# A Nanobody on the Helical Face of an Acylphosphatase

## The starting design and how it sits

The target was an acylphosphatase from Granulicatella, a small enzyme that hydrolyses acyl phosphates; the sequence may be one domain of it. The binder was a nanobody of 115 residues, numbered sequentially along the chain. All structures and outcomes here were computed, not measured: each statement about binding is a prediction resting on a score for a modelled interface.

Target sequence: MITLRLRVWGLVQGVGFRFYTKRLADQLQINGMVKNKIDASVEIIVQDTPERAYAFVDRVKTSPPSPYAKIRSSTLEIIENEPIYKGFSIYY

Starting binder sequence: QVQLQESGGGLVQAGGSLRLSCAASGSITGIGLVTWYRQAPGKQREWVATMLRSGDTDYASSVEGRFTLSRDNAKNTVYLQMNSLKPEDTAVYYCNLFYDGKFYWGQGTQVTVSS

Here is the predicted structure of the unmutated complex.
């Protein structure tokens, strides 16, 4: 089990990005969350087996779930001491 | 379909080096996302390292700075260069490939590090 934080910048807020990210995560049964940040970025937390978590991140970065979104930059980091996520939720 | 073959394991003294290979063959036009795991006797499988399709790499803290991923796209092969090996690195090493929406596993290769 690994927890990854993906943060994306670009045209990522106000374009349905969180909704489409949750829909993709539910289809793939990925645990985690997605949240808009004050700096106009989107934060995505993925918690799963390493191969599934990295596969999800790869899909989001190379084929963004929202057809209107454009990711111009991103960061990815492994994080610790997060709660156990059951399912994938939009946080506010 | 796609088959994975790990190779390069063996016996080495502490402080030594080995290079593992994860070679993909079959209906494949490029190496995808590759993840290495290891499993020591009586322990749970442990994540070691991942190479994304972009070529970006992430490592477990226990191996960072000692292990390095690389790939040869012409051979559909990912390499795990293991330097400064420790007895704690003794395990069966497995590669996992994510390609065309599917996960593939190799059979594993044994690495034994003696003191």
């Amino acid at each position: 089990m690994i927890t990854l934080r993906l943060r994306v910048w670009g045209l990522v807020q106000g374009v349905g990005f969180r909704f489409y990210t949750k829909r993709l995560a539910d289809q793939l049964q990925i645990n985690g969350m997605v949240k808009n940040k004050i700096d106009a970025s989107v934060e995505i937390i993925v918690q799963d087996t390493p191969e599934r978590a990295y596969a999800f991140v790869d899909r989001v970065k190379t084929s963004p779930p929202s057809p209107y979104a454009k990711i111009r930059s991103s960061t990815l980091e492994i994080i610790e001491n997060e709660p156990i996520y059951k399912g994938f939720s939009i946080y506010y | 379909q796609v088959q994975l073959q790990e190779s390069g394991g063996g016996l080495v003294q502490a402080g030594g080096s080995l290079r593992l290979s994860c070679a993909a063959s079959g209906s494949i036009t490029g190496i995808g996302l590759v993840t290495w795991y290891r499993q020591a006797p009586g322990k749970q499988r442990e994540w070691v390292a991942t190479m994304l399709r972009s070529g970006d790499t992430d490592y477990a803290s226990s191996v960072e700075g000692r292990f390095t991923l690389s790939r040869d796209n012409a051979k559909n092969t990912v390499y795990l260069q293991m330097n400064s090996l420790k007895p704690e690195d003794t395990a069966v090493y497995y590669c996992n490939l994510f390609y065309d929406g599917k996960f593939y596993w190799g059979q594993g290769t044994q690495v034994t590090v003696s003191s």

The nanobody sat mainly on the target's helical residues P50 to T62, with an edge on strand residues I2 and L76 to I78. Target Y54 was the hub. Binder L33 in CDR1 and T50, L52 and D58 in CDR2 all packed against it, and D58 also hydrogen-bonded to it. Binder R53 formed a salt bridge with target D58, a different residue from the binder's own D58. In CDR3, N96 lay on target E51, F98 on A55, and F103 across E51, R52 and A55. From the framework, Y37 packed on P50 and E51 and hydrogen-bonded to E51, while W47 covered I2, P50, Y54 and I78. Each mutant below was compared with the incumbent, the best design so far.

## CDR3 over E51 and A55

The first mutant, F98M/G101E, changed two CDR3 residues. F98 had packed on target A55, and G101 had no steady contact. Predicted binding was essentially unchanged, so the starting design remained the incumbent. M98 still packed on A55, and E101 only grazed target R59. The opposite charges could in principle attract, but so slight a contact probably added little.

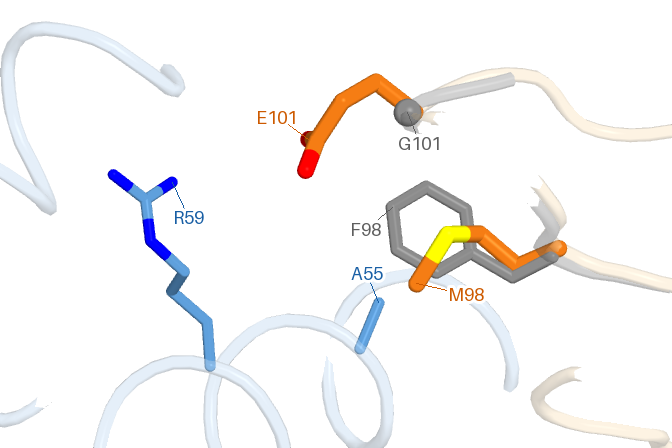
F98M/G101E near target residues A55 and R59, with the old side chains in gray, the new ones in orange and the target in blue. Each close-up shows one of several predicted models, with close polar atoms joined by dashes; only those that persist from model to model count as bonds in the text.

The next mutant, N96K/F98V, replaced the residue resting on target E51 and, again, the one on A55. Predicted affinity fell sharply, and the incumbent stayed. The model gave no dependable placement for this mutant, so its contacts cannot be read. Valine is much smaller than phenylalanine and may have filled the space over A55 poorly, but the pair does not show which mutation did the harm.

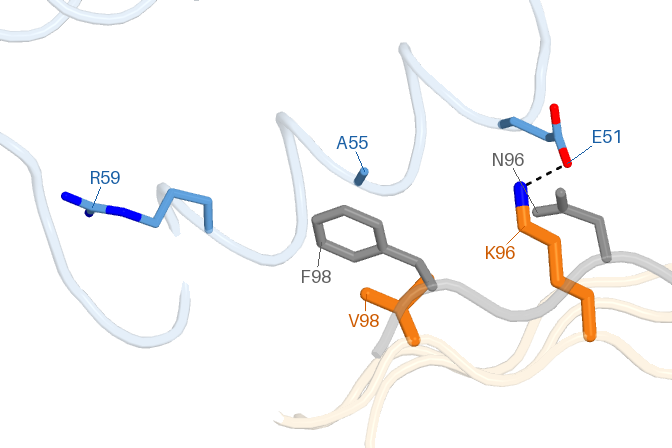
N96K/F98V near target residues E51, A55 and R59.

## CDR1 and CDR2 around Y54

L33R put a long, charged side chain in CDR1, where leucine had packed on target Y54 and D58. The calculation strongly disfavored it, and the incumbent was kept. No reliable pose emerged. Although arginine could have paired with the acidic D58, its size and charge probably suited this packed, largely nonpolar spot badly.

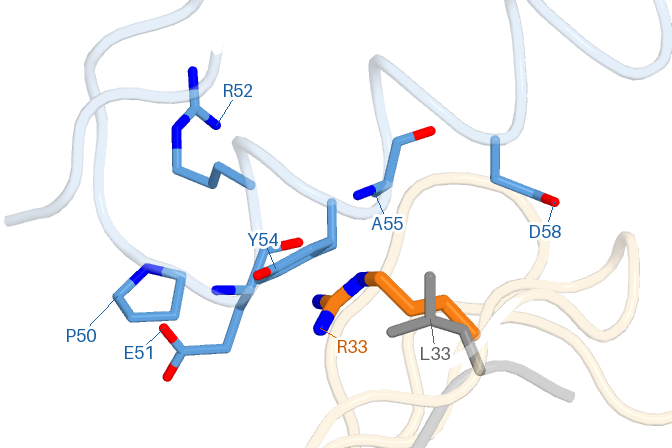
L33R near target residues P50, E51, R52, Y54, A55 and D58.

Y59L altered a CDR2 residue at the rim, where tyrosine had made only marginal contact with target I78. The mutant ranked level with the incumbent, which was retained. L59 had no steady contact with the target, and the loss of so faint a touch would be expected to matter little.

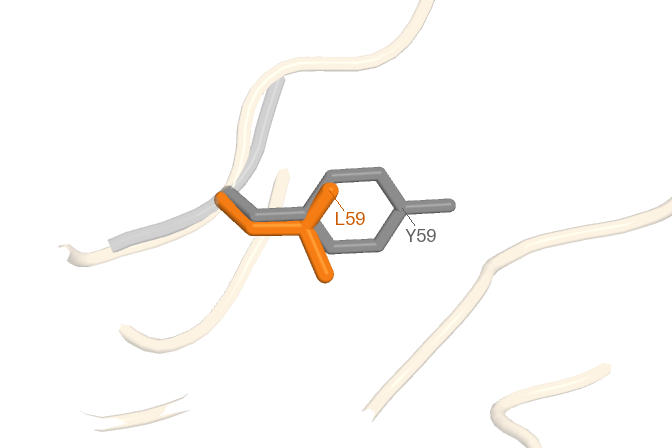
Y59L in CDR2, with no target residue close enough to be drawn.

T50N changed a CDR2 residue that had packed on target Y54. The mutation was expected to hurt, and the incumbent stood. N50 still packed on Y54, while nearby binder L33 gained packing on target A55 and lost it on D58. Asparagine is somewhat larger than threonine, which may have disturbed a close fit, though the contacts alone do not settle the matter.

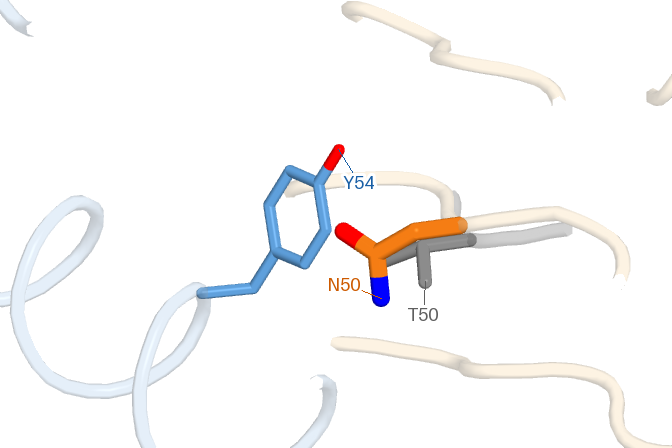
T50N near target residue Y54.

## The CDR2 tip and CDR3 position 96

S54D/N96L joined a mutation at the tip of CDR2 to one in CDR3. S54 had no steady target contact; N96 had packed on target E51. Predicted binding was stronger, and this mutant became the incumbent. D54 formed a salt bridge with target K61, a natural match of opposite charges, and L96 kept the packing on E51. Binder L33 also gained packing on A55, and R53 on T62. Since the mutations came together, the gain cannot be assigned to either one.

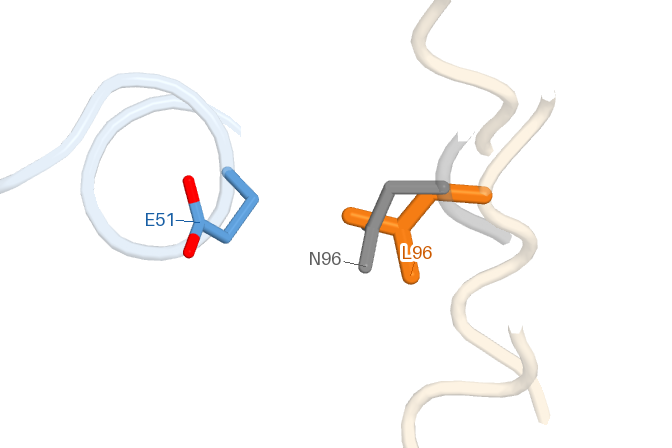
The N96L mutation near target residue E51.

L52Q/Y59K was built on that new incumbent. L52 had packed on target Y54 and D58, and Y59 had only brushed I78. The pair left predicted affinity about where it was, and the incumbent was not replaced. Q52 kept its packing on Y54 but not on D58, and K59 had no steady contact. Binder R53 lost several contacts with target D58 and T62, while binder D58 gained packing on I78. Glutamine is close to leucine in size, which may be why it was tolerated.

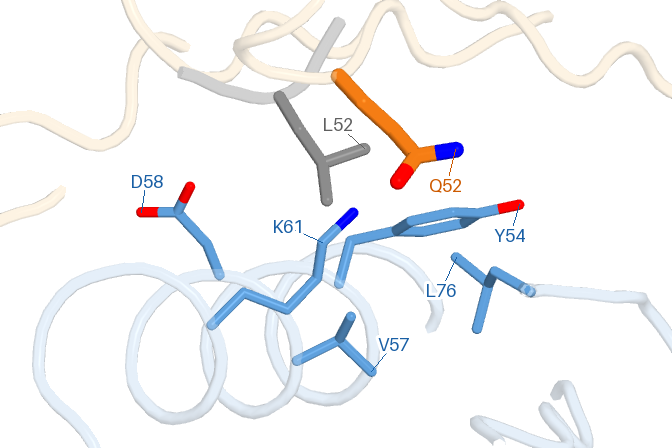
The L52Q mutation near target residues Y54, V57, D58, K61 and L76.

## The leucines at 33 and 52

L33F returned to CDR1, where leucine now packed on target Y54, A55 and D58. This mutant ranked lower, so the incumbent remained. F33 packed on the same three residues, so the contacts do not explain the loss; the extra bulk of phenylalanine may have strained the fit.

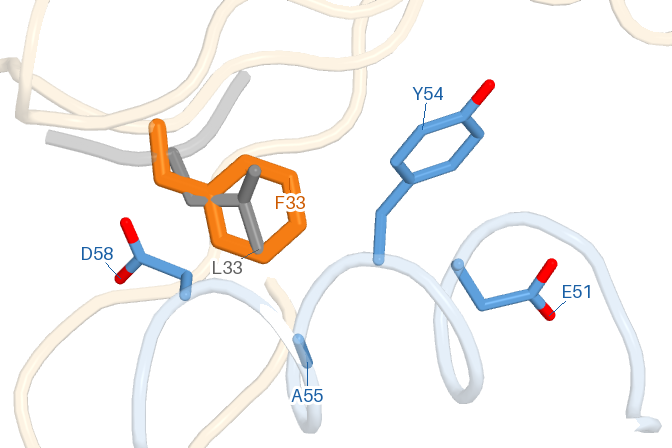
L33F near target residues E51, Y54, A55 and D58.

L52Y exchanged the leucine lying on target Y54 and D58 for a larger aromatic residue. Predicted binding was far weaker, and the mutant was set aside. It had no trustworthy pose. A plausible reason is size: tyrosine is considerably bulkier than leucine.

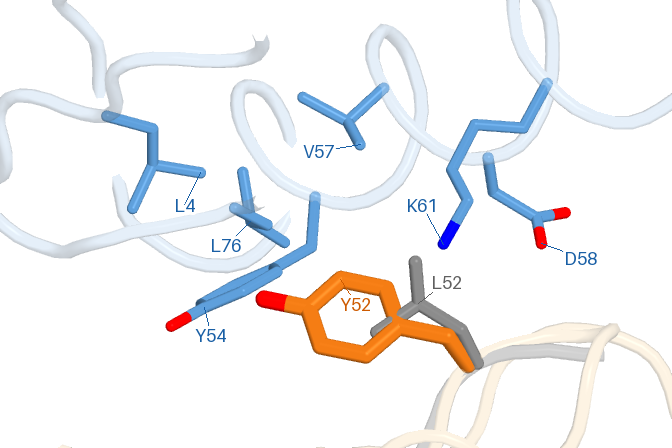
L52Y laid onto the incumbent's pose, near target residues L4, Y54, V57, D58, K61 and L76.

## The acidic residues of CDR2

D56E lengthened an acidic side chain that, in the incumbent, formed a salt bridge with target K61. The calculation saw no real difference, and the incumbent was kept. E56 preserved the salt bridge and added packing on target L76. With the same charge in place, a similar result is unsurprising.

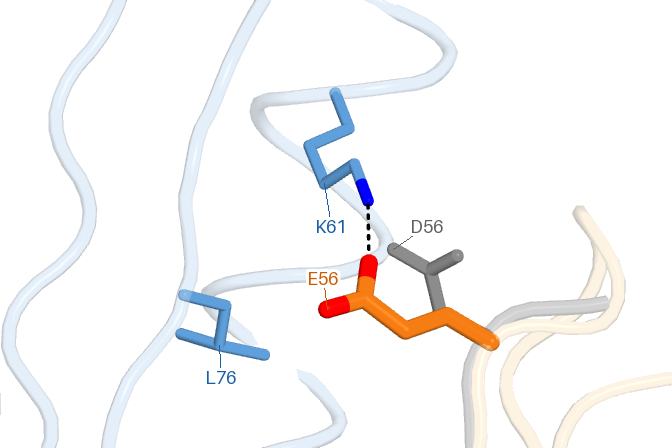
D56E near target residues K61 and L76.

D58V removed the charge from the binder residue that packed on target Y54 and hydrogen-bonded to it. Predicted affinity fell, leaving the incumbent unchanged. V58 still packed on Y54 but made no hydrogen bond, and binder L52 lost its packing on target D58. Valine's nonpolar side chain cannot form hydrogen bonds, which probably accounts for part of the loss.

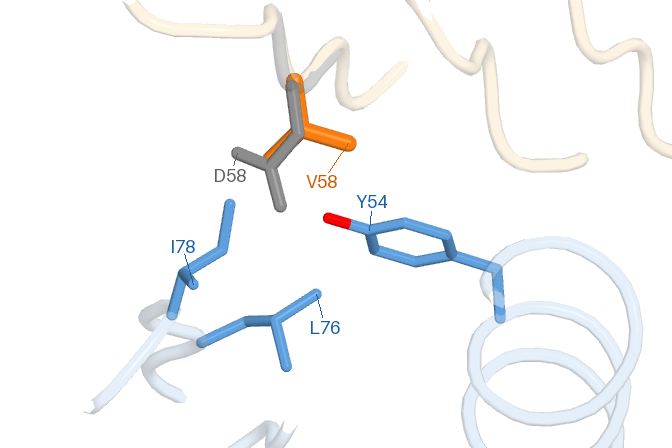
D58V near target residues Y54, L76 and I78.

## The packed center and the tip of CDR2

L33F/L52I altered both leucines at once. L33 had packed on target Y54, A55 and D58, and L52 on Y54 and D58. The pair was expected to hurt badly, and the incumbent held its place. No pose was dependable enough to read. L33F had already been disfavored alone, but less severely; whether L52I added its own penalty or the two clashed in combination is unresolved.

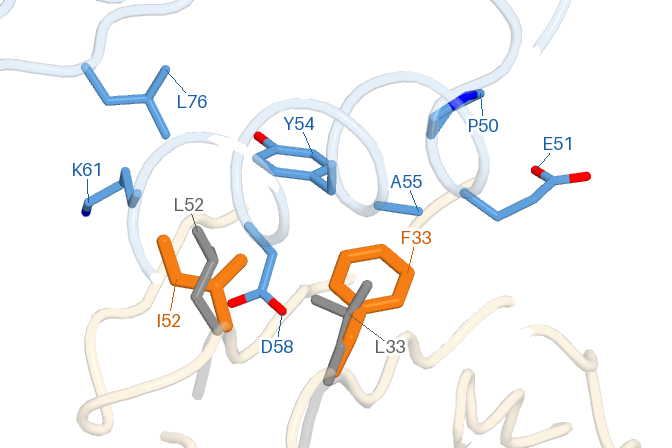
L33F/L52I laid onto the incumbent's pose, near target residues P50, E51, Y54, A55, D58, K61 and L76.

R53S shortened a CDR2 side chain that had formed a salt bridge with target D58, packed on D58 and T62, and hydrogen-bonded to T62. Its backbone had also hydrogen-bonded to D58. The mutation was favored by the calculation, and R53S joined the incumbent. S53 kept the backbone hydrogen bond and made another to D58 through its side chain. The salt bridge and the T62 contacts were gone, so the contacts do not explain the gain.

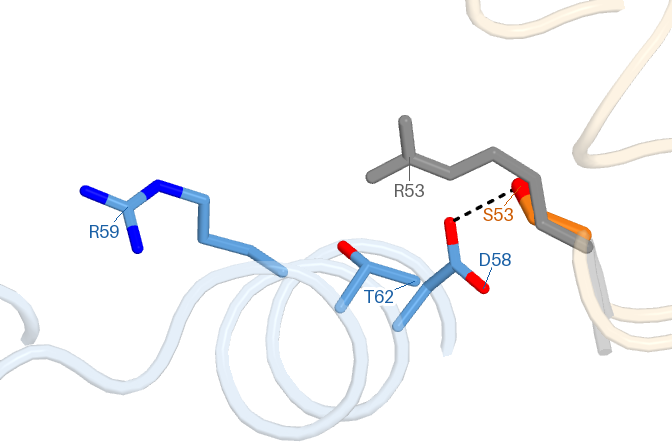
R53S near target residues D58, R59 and T62.

## CDR2 and CDR3 in combination

T50L/L52I changed two CDR2 residues. T50 had packed on target Y54, and L52 on Y54, D58 and L76. Predicted binding was much weaker, and the incumbent was retained. The model settled on no reliable placement. Both mutations reshaped the surface facing Y54, which may have spoiled the fit, but their effects cannot be separated.

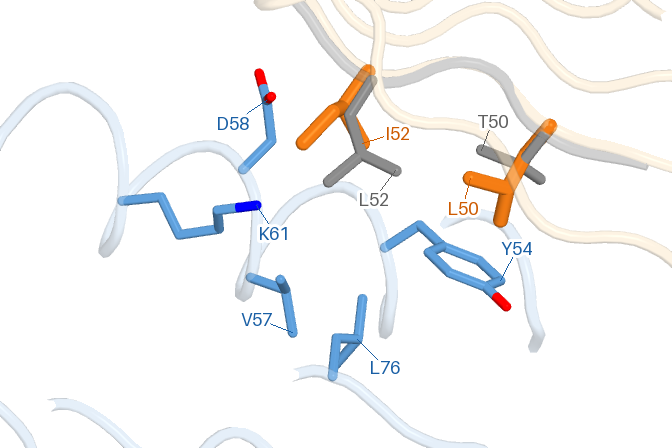
T50L/L52I laid onto the incumbent's pose, near target residues Y54, V57, D58, K61 and L76.

S53V/F103M paired the CDR2 tip with CDR3. S53 had made its two hydrogen bonds to target D58, and F103 had packed on E51, R52 and A55. The mutant ranked far lower, and neither mutation was carried forward. Its pose was too uncertain to interpret. Valine's side chain cannot hydrogen-bond and methionine is not aromatic, so either change might have contributed.

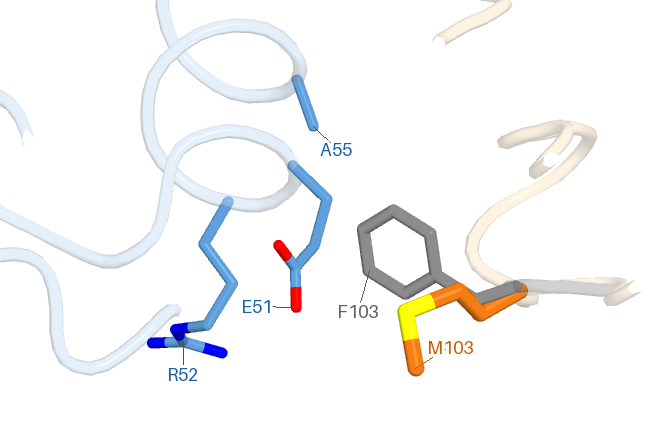
The F103M mutation laid onto the incumbent's pose, near target residues E51, R52 and A55.

## Position 58 and its neighbors

D58H revisited the binder residue that packed on target Y54 and hydrogen-bonded to it. Predicted affinity rose, and the mutant became the incumbent. H58 kept both contacts with Y54, packed on L76, E77 and I78, and hydrogen-bonded to the backbone of L76. Binder D56 lost its salt bridge with K61. Histidine, being larger than aspartate yet still polar, probably gained by reaching more of the strand without giving up the hydrogen bond to Y54.

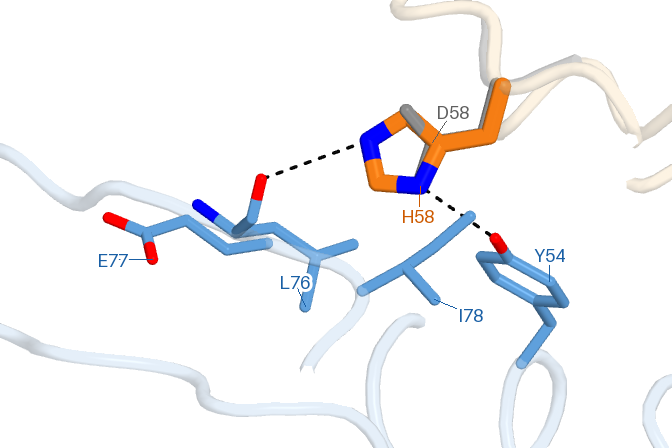
D58H near target residues Y54, L76, E77 and I78.

L52S/D56V replaced a leucine packed on target Y54, D58 and L76, together with an aspartate that now only skimmed L76. The calculation disfavored the pair heavily, and the incumbent stayed. S52 scarcely met target D58, and V56 had no steady contact. Binder L33 lost its packing on A55, and H58 lost both hydrogen bonds. Serine is much smaller than leucine and less able to fill a nonpolar space, a likely contributor, though D56V was not tested alone.

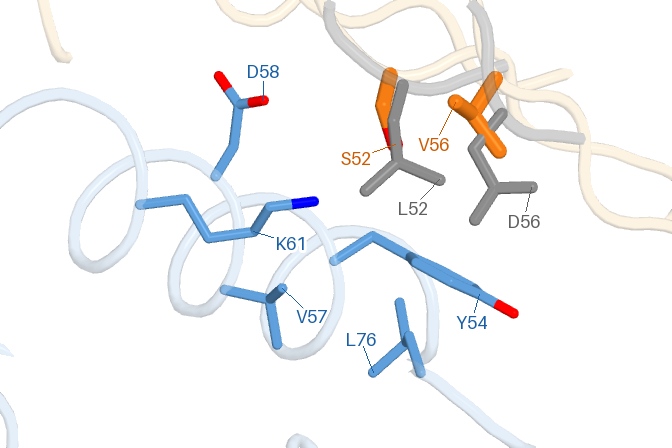
L52S/D56V near target residues Y54, V57, D58, K61 and L76.

The best design overall was therefore the D58H mutant, which carried R53S/S54D/D58H/N96L relative to the start. Its predicted binding was far stronger than the starting design's, and its modelled interface was confident.

Final binder sequence: QVQLQESGGGLVQAGGSLRLSCAASGSITGIGLVTWYRQAPGKQREWVATMLSDGDTHYASSVEGRFTLSRDNAKNTVYLQMNSLKPEDTAVYYCLLFYDGKFYWGQGTQVTVSS

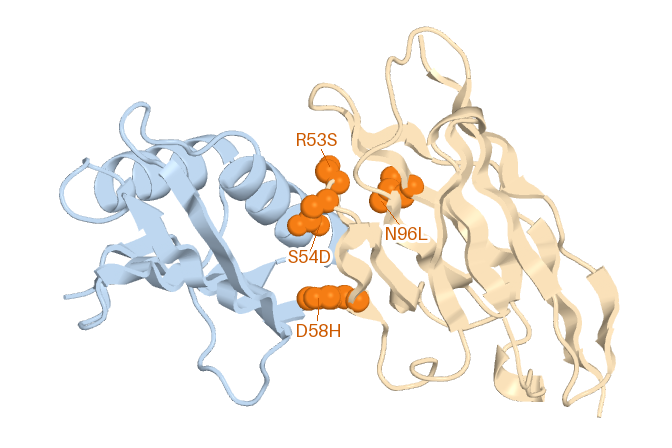
The whole final complex, with the target in pale blue, the binder in pale orange and the side chains that differ from the start as orange spheres.

## What this target wants from a binder

The predictions favor a compact, mostly nonpolar center over target Y54. Leucine served best at binder position 33; phenylalanine was disfavored and arginine strongly so. Leucine is also the safest choice at 52. Glutamine was tolerated there alongside Y59K, but tyrosine was strongly disfavored, and isoleucine and serine appeared only in pairs that fared badly. Threonine is preferred at 50, where asparagine was worse and leucine was tried only in a failing pair.

Position 58 calls for a polar side chain that can hydrogen-bond to Y54. Histidine, which also reached the strand at L76 to I78, was predicted to be better than aspartate, and valine worse. At position 53, a small serine was favored over arginine despite the lost salt bridge. Valine there was tested only with F103M, so its cost is uncertain. An acidic residue at 54 can pair with target K61, and leucine at 96 can pack on E51, but their benefit was seen only jointly.

In CDR3, an aromatic residue at 98 suits A55, and methionine seemed acceptable; valine appeared only in a poor pair. Keeping F103 is prudent, on similarly confounded evidence. Y37 and W47 made steady contacts but were never varied. Position 59 tolerated change, and aspartate and glutamate were interchangeable at 56 before D58H was introduced. Above all, the predictions advise against bulk or charge at 33, a bulky aromatic at 52, and loss of hydrogen bonding at 58.